User: The target is the UPF0102 protein DBY35_02865 from Bacteroidales: MAQHNDLGQWGEKVAREYLITRGYTIIEQDTRKGFYELDIIAIKGNRIIFVEVKTRSAGSFDPLEAITPQKINRICAAANSFVIQYQFPHEVQFDIIAIIGSPETGYKIEHIPDAFVPPLRSYR

The starting design is a 64-residue minibinder: SAMRDLRIFIFDEAAEYMAQNGLTGKIPEFLKNLSDDEVRALADAYEAGELDALVDELFARQRQ

Backbone model:
């Protein structure tokens, strides 16, 4: 019964509705040219905001501790590519929305604006 | 620059209108294809209360 993809899709829908209610304009990307590392792309206050959505059915997990440096690097690289490809002039911001719960149990939302920044340099 | 600031403002206003009309998937390509002259025209239309109509017109032109 538990399809991991279903909870994540629900969480992204909840996060989009949360953002719309708070005055964000959600933009969608063309799935054929998709930036799959980017969960939600929004515009508000002269900023383009890339929102990472973390969804758990239950627990006390700290959403900031769940995001790895490698994931941050991939999100930031995808965001940079998106901004360059579509020539967005906006300042860039990265947020986390953590959702704990499910459609069946109800949920709690935590929105962490400006949750991380691009690393200055990444070396291999 | 003044054009960059104008683009930010117009992108925000046009994206908001397009999102309200179920066009969120078309916003990035529409905005990317706006020329500086079209951005200026949209700014003039905004001041005249005609932004929405001009967005619709320009969007239709891009689809031809």
């Amino acid at each position: 019964m538990a399809q991991h993809n279903d909870l994540g899709q629900w969480g992204e829908k909840v996060a989009r509705e949360y953002l719309i209610t708070r005055g964000y304009t959600i933009i969608e990307q063309d799935t054929r040219k998709g930036f799959y590392e980017l969960d939600i792309i929004a515009i508000k206050g002269n900023r383009i905001i890339f929102v990472e959505v973390k969804t758990r059915s239950a627990g006390s997990f700290d959403p900031l501790e769940a995001i790895t440096p490698q994931k941050i690097n991939r999100i930031c690289a995808a965001a940079n590519s998106f901004v360059i490809q579509y020539q967005f002039p906006h300042e860039v911001q990265f947020d986390i929305i953590a959702i704990i719960g499910s459609p069946e149990t109800g949920y709690k939302i935590e929105h962490i604006p400006d949750a991380f920044v691009p690393p200055l340099r990444s070396y291999r | 620059s003044a054009m960059r600031d104008l683009r930010i403002f117009i992108f925000d206003e046009a994206a908001e209108y397009m999102a309200q009309n179920g066009l969120t998937g078309k916003i990035p390509e529409f905005l990317k294809n706006l020329s500086d002259d079209e951005v200026r025209a949209l700014a003039d239309a905004y001041e005249a209360g005609e932004l929405d109509a001009l967005v619709d017109e320009l969007f239709a032109r891009q689809r031809q």

Where do they meet?

Advisor: Every structure and binding outcome here comes from computation, not experiment. In the model, binder helix 1 lies against a target loop carrying F88, P89 and H90, and also reaches target N46. Binder helix 2 meets target I27 and E28, along with a largely aromatic patch formed by target F82, Q85, Y86 and F88.

User: The starting design is the incumbent, the best so far. The first trial makes the edit A15→V in binder helix 1, where alanine just grazes target T25 and I43. What happens?

Advisor: The edit is predicted to diminish binding sharply. The variant cannot be placed reliably on the target. Valine branches close to the backbone, and this spot probably has room for little more than alanine's methyl group.

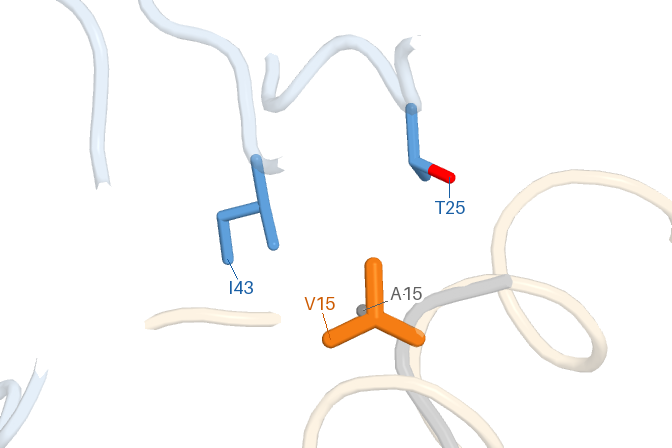
Binder edit A15→V, with the old side chain in gray, the new one in orange, and target T25 and I43 in blue. The close-ups each come from a single predicted structure, whose polar contacts are dashed; the text goes by what most predictions agree on, which may be fewer bonds.

User: Binder F11, also in helix 1, rests against target F88, P89 and H90. How does F11→Q fare?

Advisor: It gives a large predicted loss. No dependable arrangement of the complex emerges. A flexible, polar glutamine is likely a poor substitute for a broad nonpolar face against these three rings.

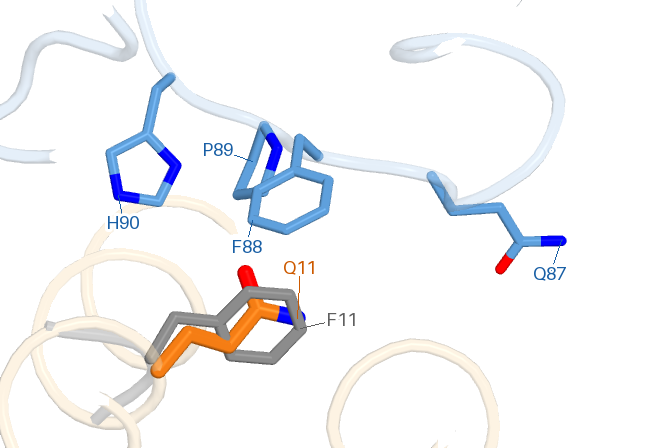
Binder edit F11→Q, overlaid on the earlier design's pose, beside target Q87, F88, P89 and H90.

User: In helix 2, binder K32 hydrogen-bonds to the backbone of target Q85 and lies against target Y86. What about K32→Y?

Advisor: Predicted binding falls steeply. The binder's position becomes uncertain. Lysine can lay its slender chain along a ring while its amino group reaches a backbone carbonyl, a combination that rigid tyrosine probably cannot reproduce.

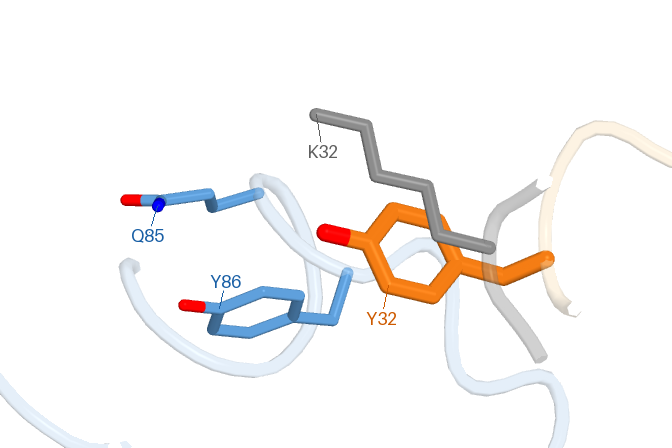
Binder edit K32→Y, superimposed on the earlier design's pose, with target Q85 and Y86.

User: Binder E29, in helix 2, also leans on target Y86. What does E29→V do?

Advisor: It is predicted to boost binding, and the variant becomes the incumbent. Valine only brushes target Y86, so added contact does not explain the gain. Removing a charge beside the aromatic patch may make that edge easier to shield from water.

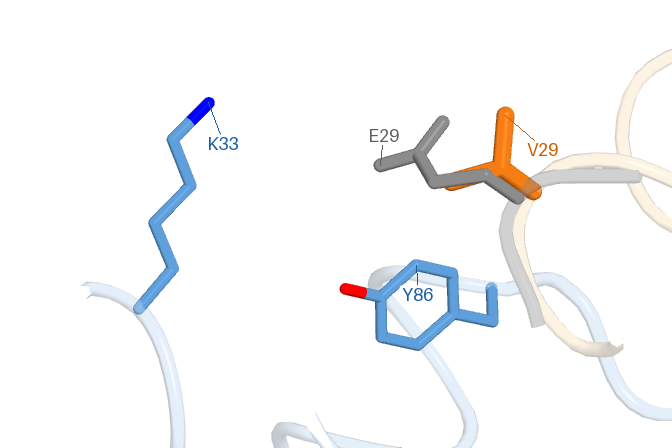
Binder edit E29→V, shown with target K33 and Y86.

User: With V29 in place, binder D12 in helix 1 touches target I43 and hydrogen-bonds to target H90. What follows from D12→F?

Advisor: A large predicted loss follows. The model finds no trustworthy placement for this variant. Phenylalanine cannot supply the hydrogen bond, and its bulk may also crowd the neighboring target loop.

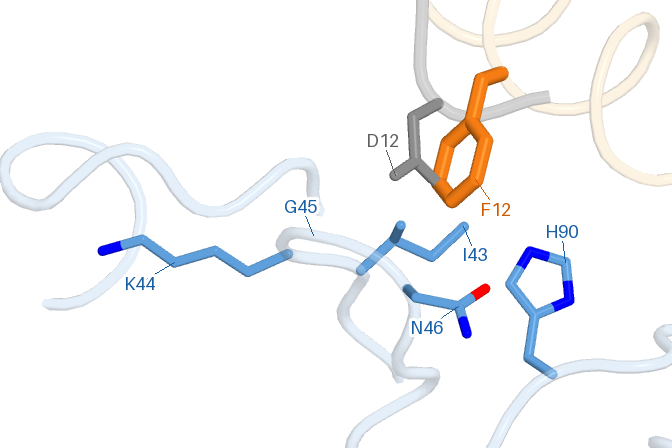
Binder edit D12→F among target I43, K44, G45, N46 and H90.

User: And D12→L, replacing the same aspartate next to target I43 and H90?

Advisor: This edit is also predicted to diminish binding greatly. Leucine keeps the contact with target I43 but loses the bond to H90. That suggests the polar link matters more here than nonpolar packing.

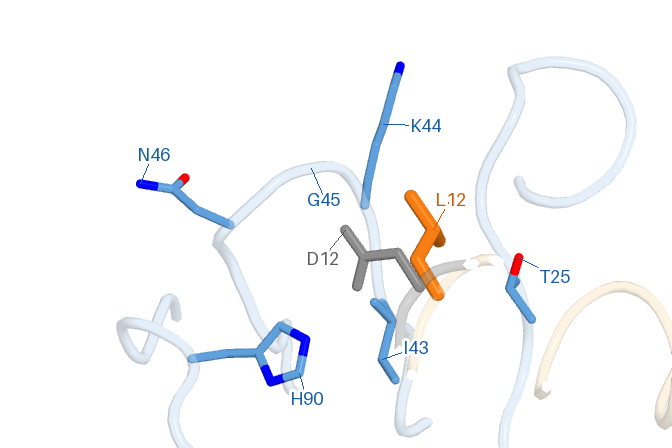
Binder edit D12→L with target T25, I43, K44, G45, N46 and H90.

User: Binder R63 sits in helix 4 and makes no lasting contact with the target. How does R63→Q compare?

Advisor: It brings a predicted gain, so Q63 joins V29 in the incumbent. Glutamine has no consistent target partner either. The edit removes a positive charge near the end of the chain, but the contacts leave the result unexplained.

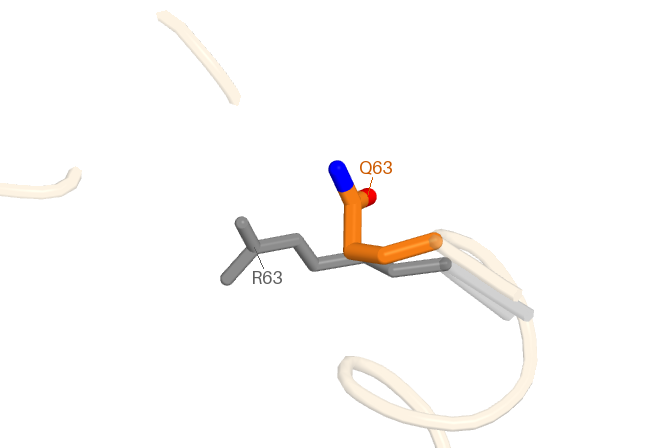
Binder edit R63→Q, with no target residue near enough to be drawn.

User: Back in helix 1, binder I8 nestles against target P89 and H90. What is the outcome of I8→T?

Advisor: The predicted loss is large. The complex no longer has a well-defined arrangement. Threonine shares isoleucine's branching but is shorter and carries a hydroxyl, so it probably offers the loop too little nonpolar surface.

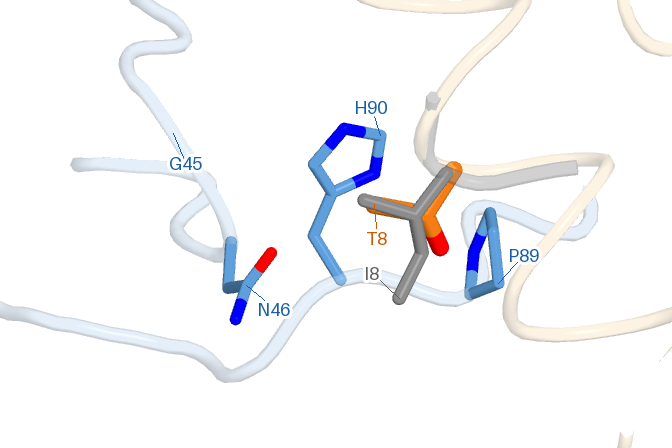
Binder edit I8→T, laid over the earlier design's pose, near target G45, N46, P89 and H90.

User: What if that isoleucine, facing target P89 and H90, takes the edit I8→N?

Advisor: Binding is predicted to diminish markedly. The model cannot settle on where the binder sits. Asparagine brings a polar amide to what looks like a nonpolar contact, and it is also generally less favorable in a helix.

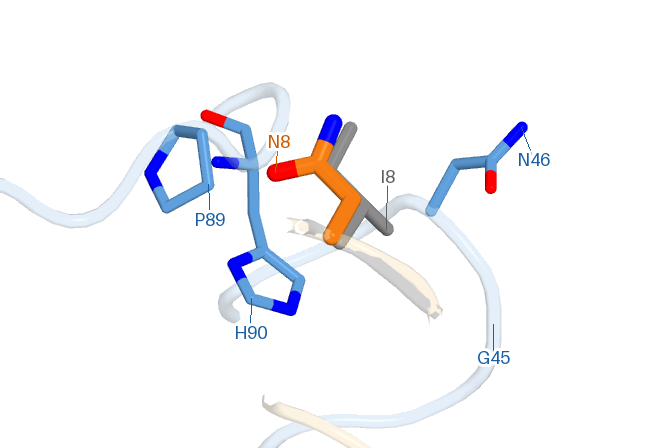
Binder edit I8→N, overlaid on the earlier design's pose, with target G45, N46, P89 and H90.

User: Binder K32 still bonds to the backbone of target Q85 and touches target Y86. How does K32→D do?

Advisor: It produces a heavy predicted loss. No reliable complex results. Aspartate is much shorter than lysine and, when charged, cannot donate a hydrogen bond, so it likely gives up both interactions.

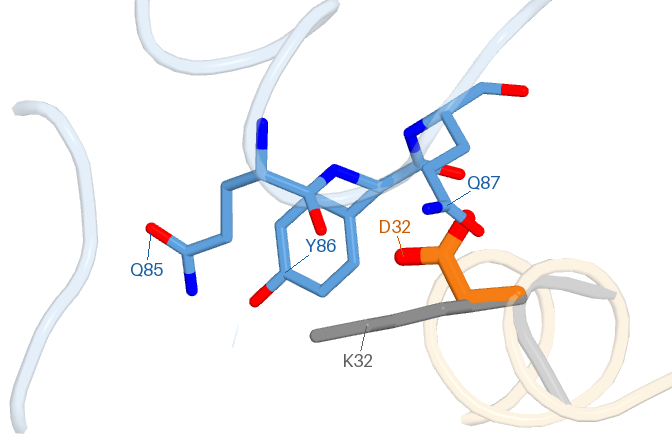
Binder edit K32→D, superimposed on the earlier design's pose, beside target Q85, Y86 and Q87.

User: Near the start of helix 1, binder R4 hydrogen-bonds to the backbone of target P89. What comes of R4→F?

Advisor: The edit is predicted to diminish binding substantially. Phenylalanine settles against target P89, but the hydrogen bond is gone. Aromatic rings often pair well with proline, yet here that contact seems to be worth less than arginine's bond to the carbonyl.

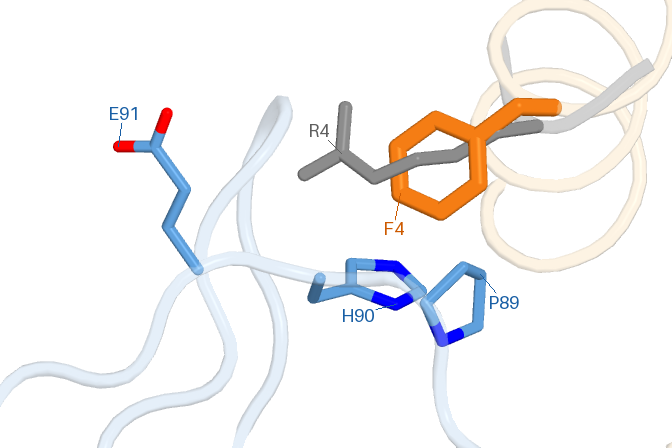
Binder edit R4→F next to target P89, H90 and E91.

User: This trial is I8→A, at the binder position that meets target P89 and H90. What is predicted?

Advisor: A large loss is predicted. The binder's placement is again unreliable. Alanine suits helices well, so the likelier cause is the missing side-chain bulk against the target loop.

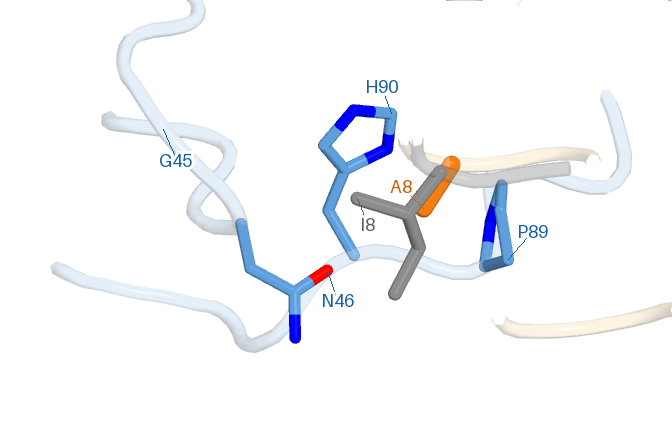
Binder edit I8→A with target G45, N46, P89 and H90.

User: How about K32→F, replacing the binder lysine that reaches target Q85 and Y86?

Advisor: That is another steep predicted loss. The model gives no firm position for the binder. Phenylalanine has no donor for the target backbone, and together with tyrosine and aspartate it suggests that this site needs both flexible reach and a donor at the tip.

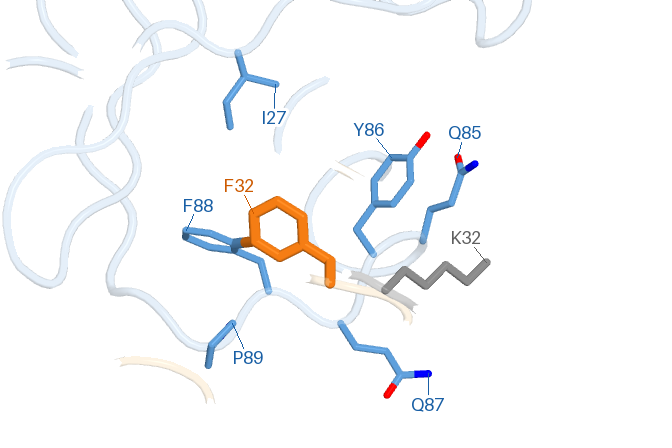
Binder edit K32→F amid target I27, Q85, Y86, Q87, F88 and P89.

User: What does I8→Q do, given that the binder's isoleucine lies against target P89 and H90?

Advisor: It is predicted to diminish binding severely. No convincing docked arrangement appears. Glutamine is longer than threonine or asparagine, but length apparently cannot stand in for isoleucine's compact, nonpolar shape.

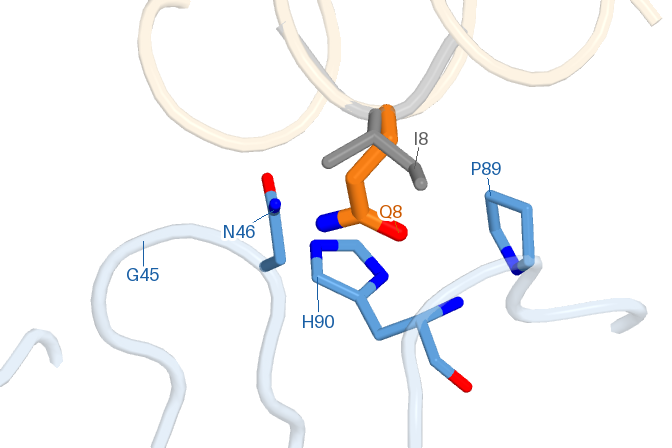
Binder edit I8→Q, laid over the earlier design's pose, beside target G45, N46, P89 and H90.

User: And R4→L, at the binder arginine that bonds to the backbone of target P89?

Advisor: The result is a predicted loss, though a milder one than with phenylalanine. Leucine touches target P89, and elsewhere binder T24 picks up a contact with target I27. Both nonpolar replacements forfeit the backbone hydrogen bond, which is their likely shared cost.

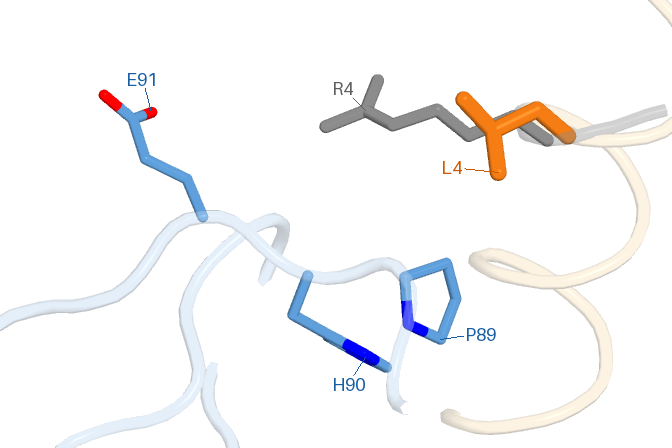
Binder edit R4→L with target P89, H90 and E91.

User: Binder A19, farther along helix 1, makes only glancing contact with target T25 and I26. How does A19→N turn out?

Advisor: It leads to a large predicted loss. Asparagine presses against target T25, while the backbone-to-backbone hydrogen bond between binder T24 and target E28 disappears. The larger side chain may nudge the adjoining stretch of binder out of position.

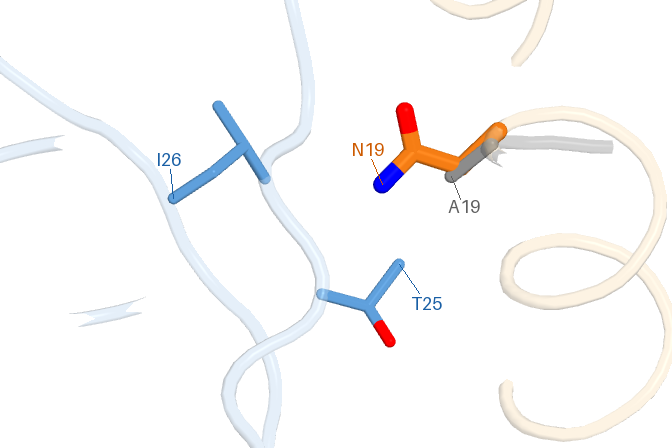
Binder edit A19→N beside target T25 and I26.

User: What about I8→M, again changing the binder residue that rests on target P89 and H90?

Advisor: Predicted binding drops far below that of the incumbent. Methionine keeps both contacts and adds target N46, and binder T24 gains a contact with target I27, so the contacts alone do not account for the loss. Perhaps a flexible, unbranched chain fits less snugly than isoleucine.

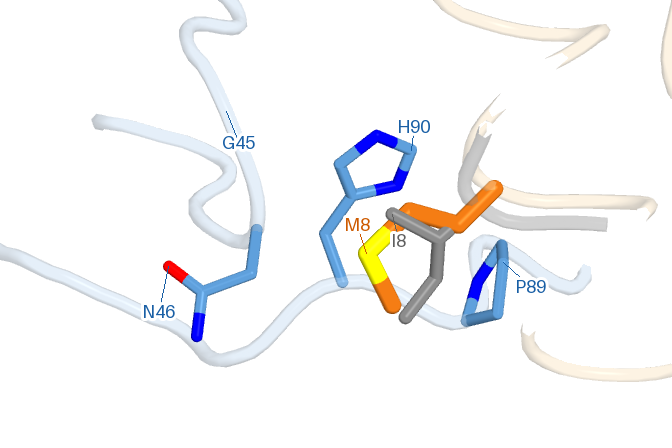
Binder edit I8→M among target G45, N46, P89 and H90.

User: In the incumbent, binder D12 hydrogen-bonds to target H90. What is the effect of D12→N?

Advisor: The edit is predicted to boost binding and is carried into the incumbent. Asparagine keeps the bond to target H90 and adds one to the backbone of target G45. It is nearly the same size as aspartate, but its amide can donate as well as accept, which probably lets it bridge two target loops as leucine and phenylalanine cannot.

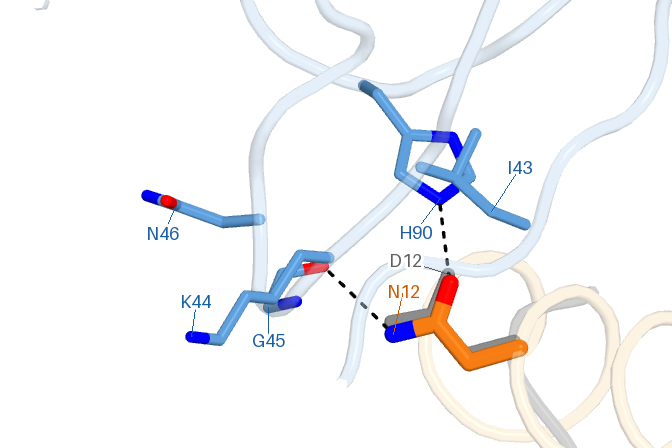
Binder edit D12→N with target I43, K44, G45, N46 and H90.

User: Which design is the best overall?

Advisor: It is the one carrying E29→V, R63→Q and D12→N, which has a confidently modelled interface and a large predicted gain over the start. Its sequence is: SAMRDLRIFIFNEAAEYMAQNGLTGKIPVFLKNLSDDEVRALADAYEAGELDALVDELFARQQQ

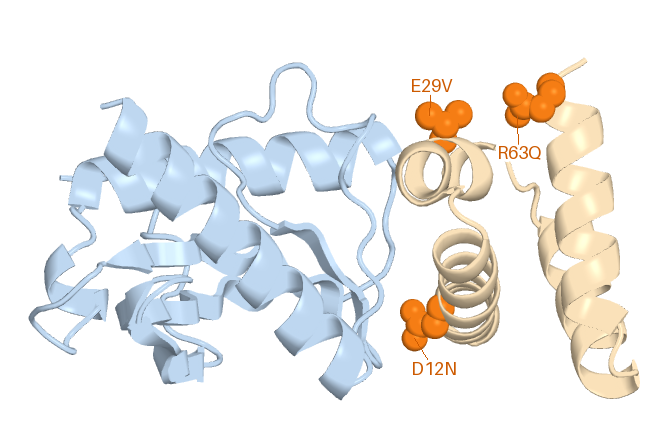
The whole final complex, with the target in pale blue, the binder in pale orange, and the side chains that differ from the start as orange spheres.

User: What does this target want from a binder?

Advisor: The predictions favor a closely fitted nonpolar center flanked by hydrogen bonds to the target's backbone. In binder helix 1, that means aromatic F11 against target F88, P89 and H90, with branched, nonpolar I8 beside it. In helix 2, binder T24 and I27 cover the region around target I27, while binder P28 and L31 meet the aromatic patch, although no trial tests those four positions.

Around that center, the favored side chains are hydrogen-bond donors of suitable length. Binder R4 and K32 use their long chains to reach the backbones of target P89 and Q85, respectively, and the short amide of binder N12 links target G45 and H90. The predictions also prefer valine to glutamate at binder position 29 and glutamine to arginine at 63, for less clear reasons.

They argue against enlarging binder A15 or A19, making position 11 polar, or giving position 8 a smaller, polar or more flexible side chain. They also disfavor trading the hydrogen bonds at binder positions 4, 12 and 32 for hydrophobic bulk, or placing a short acid at 32.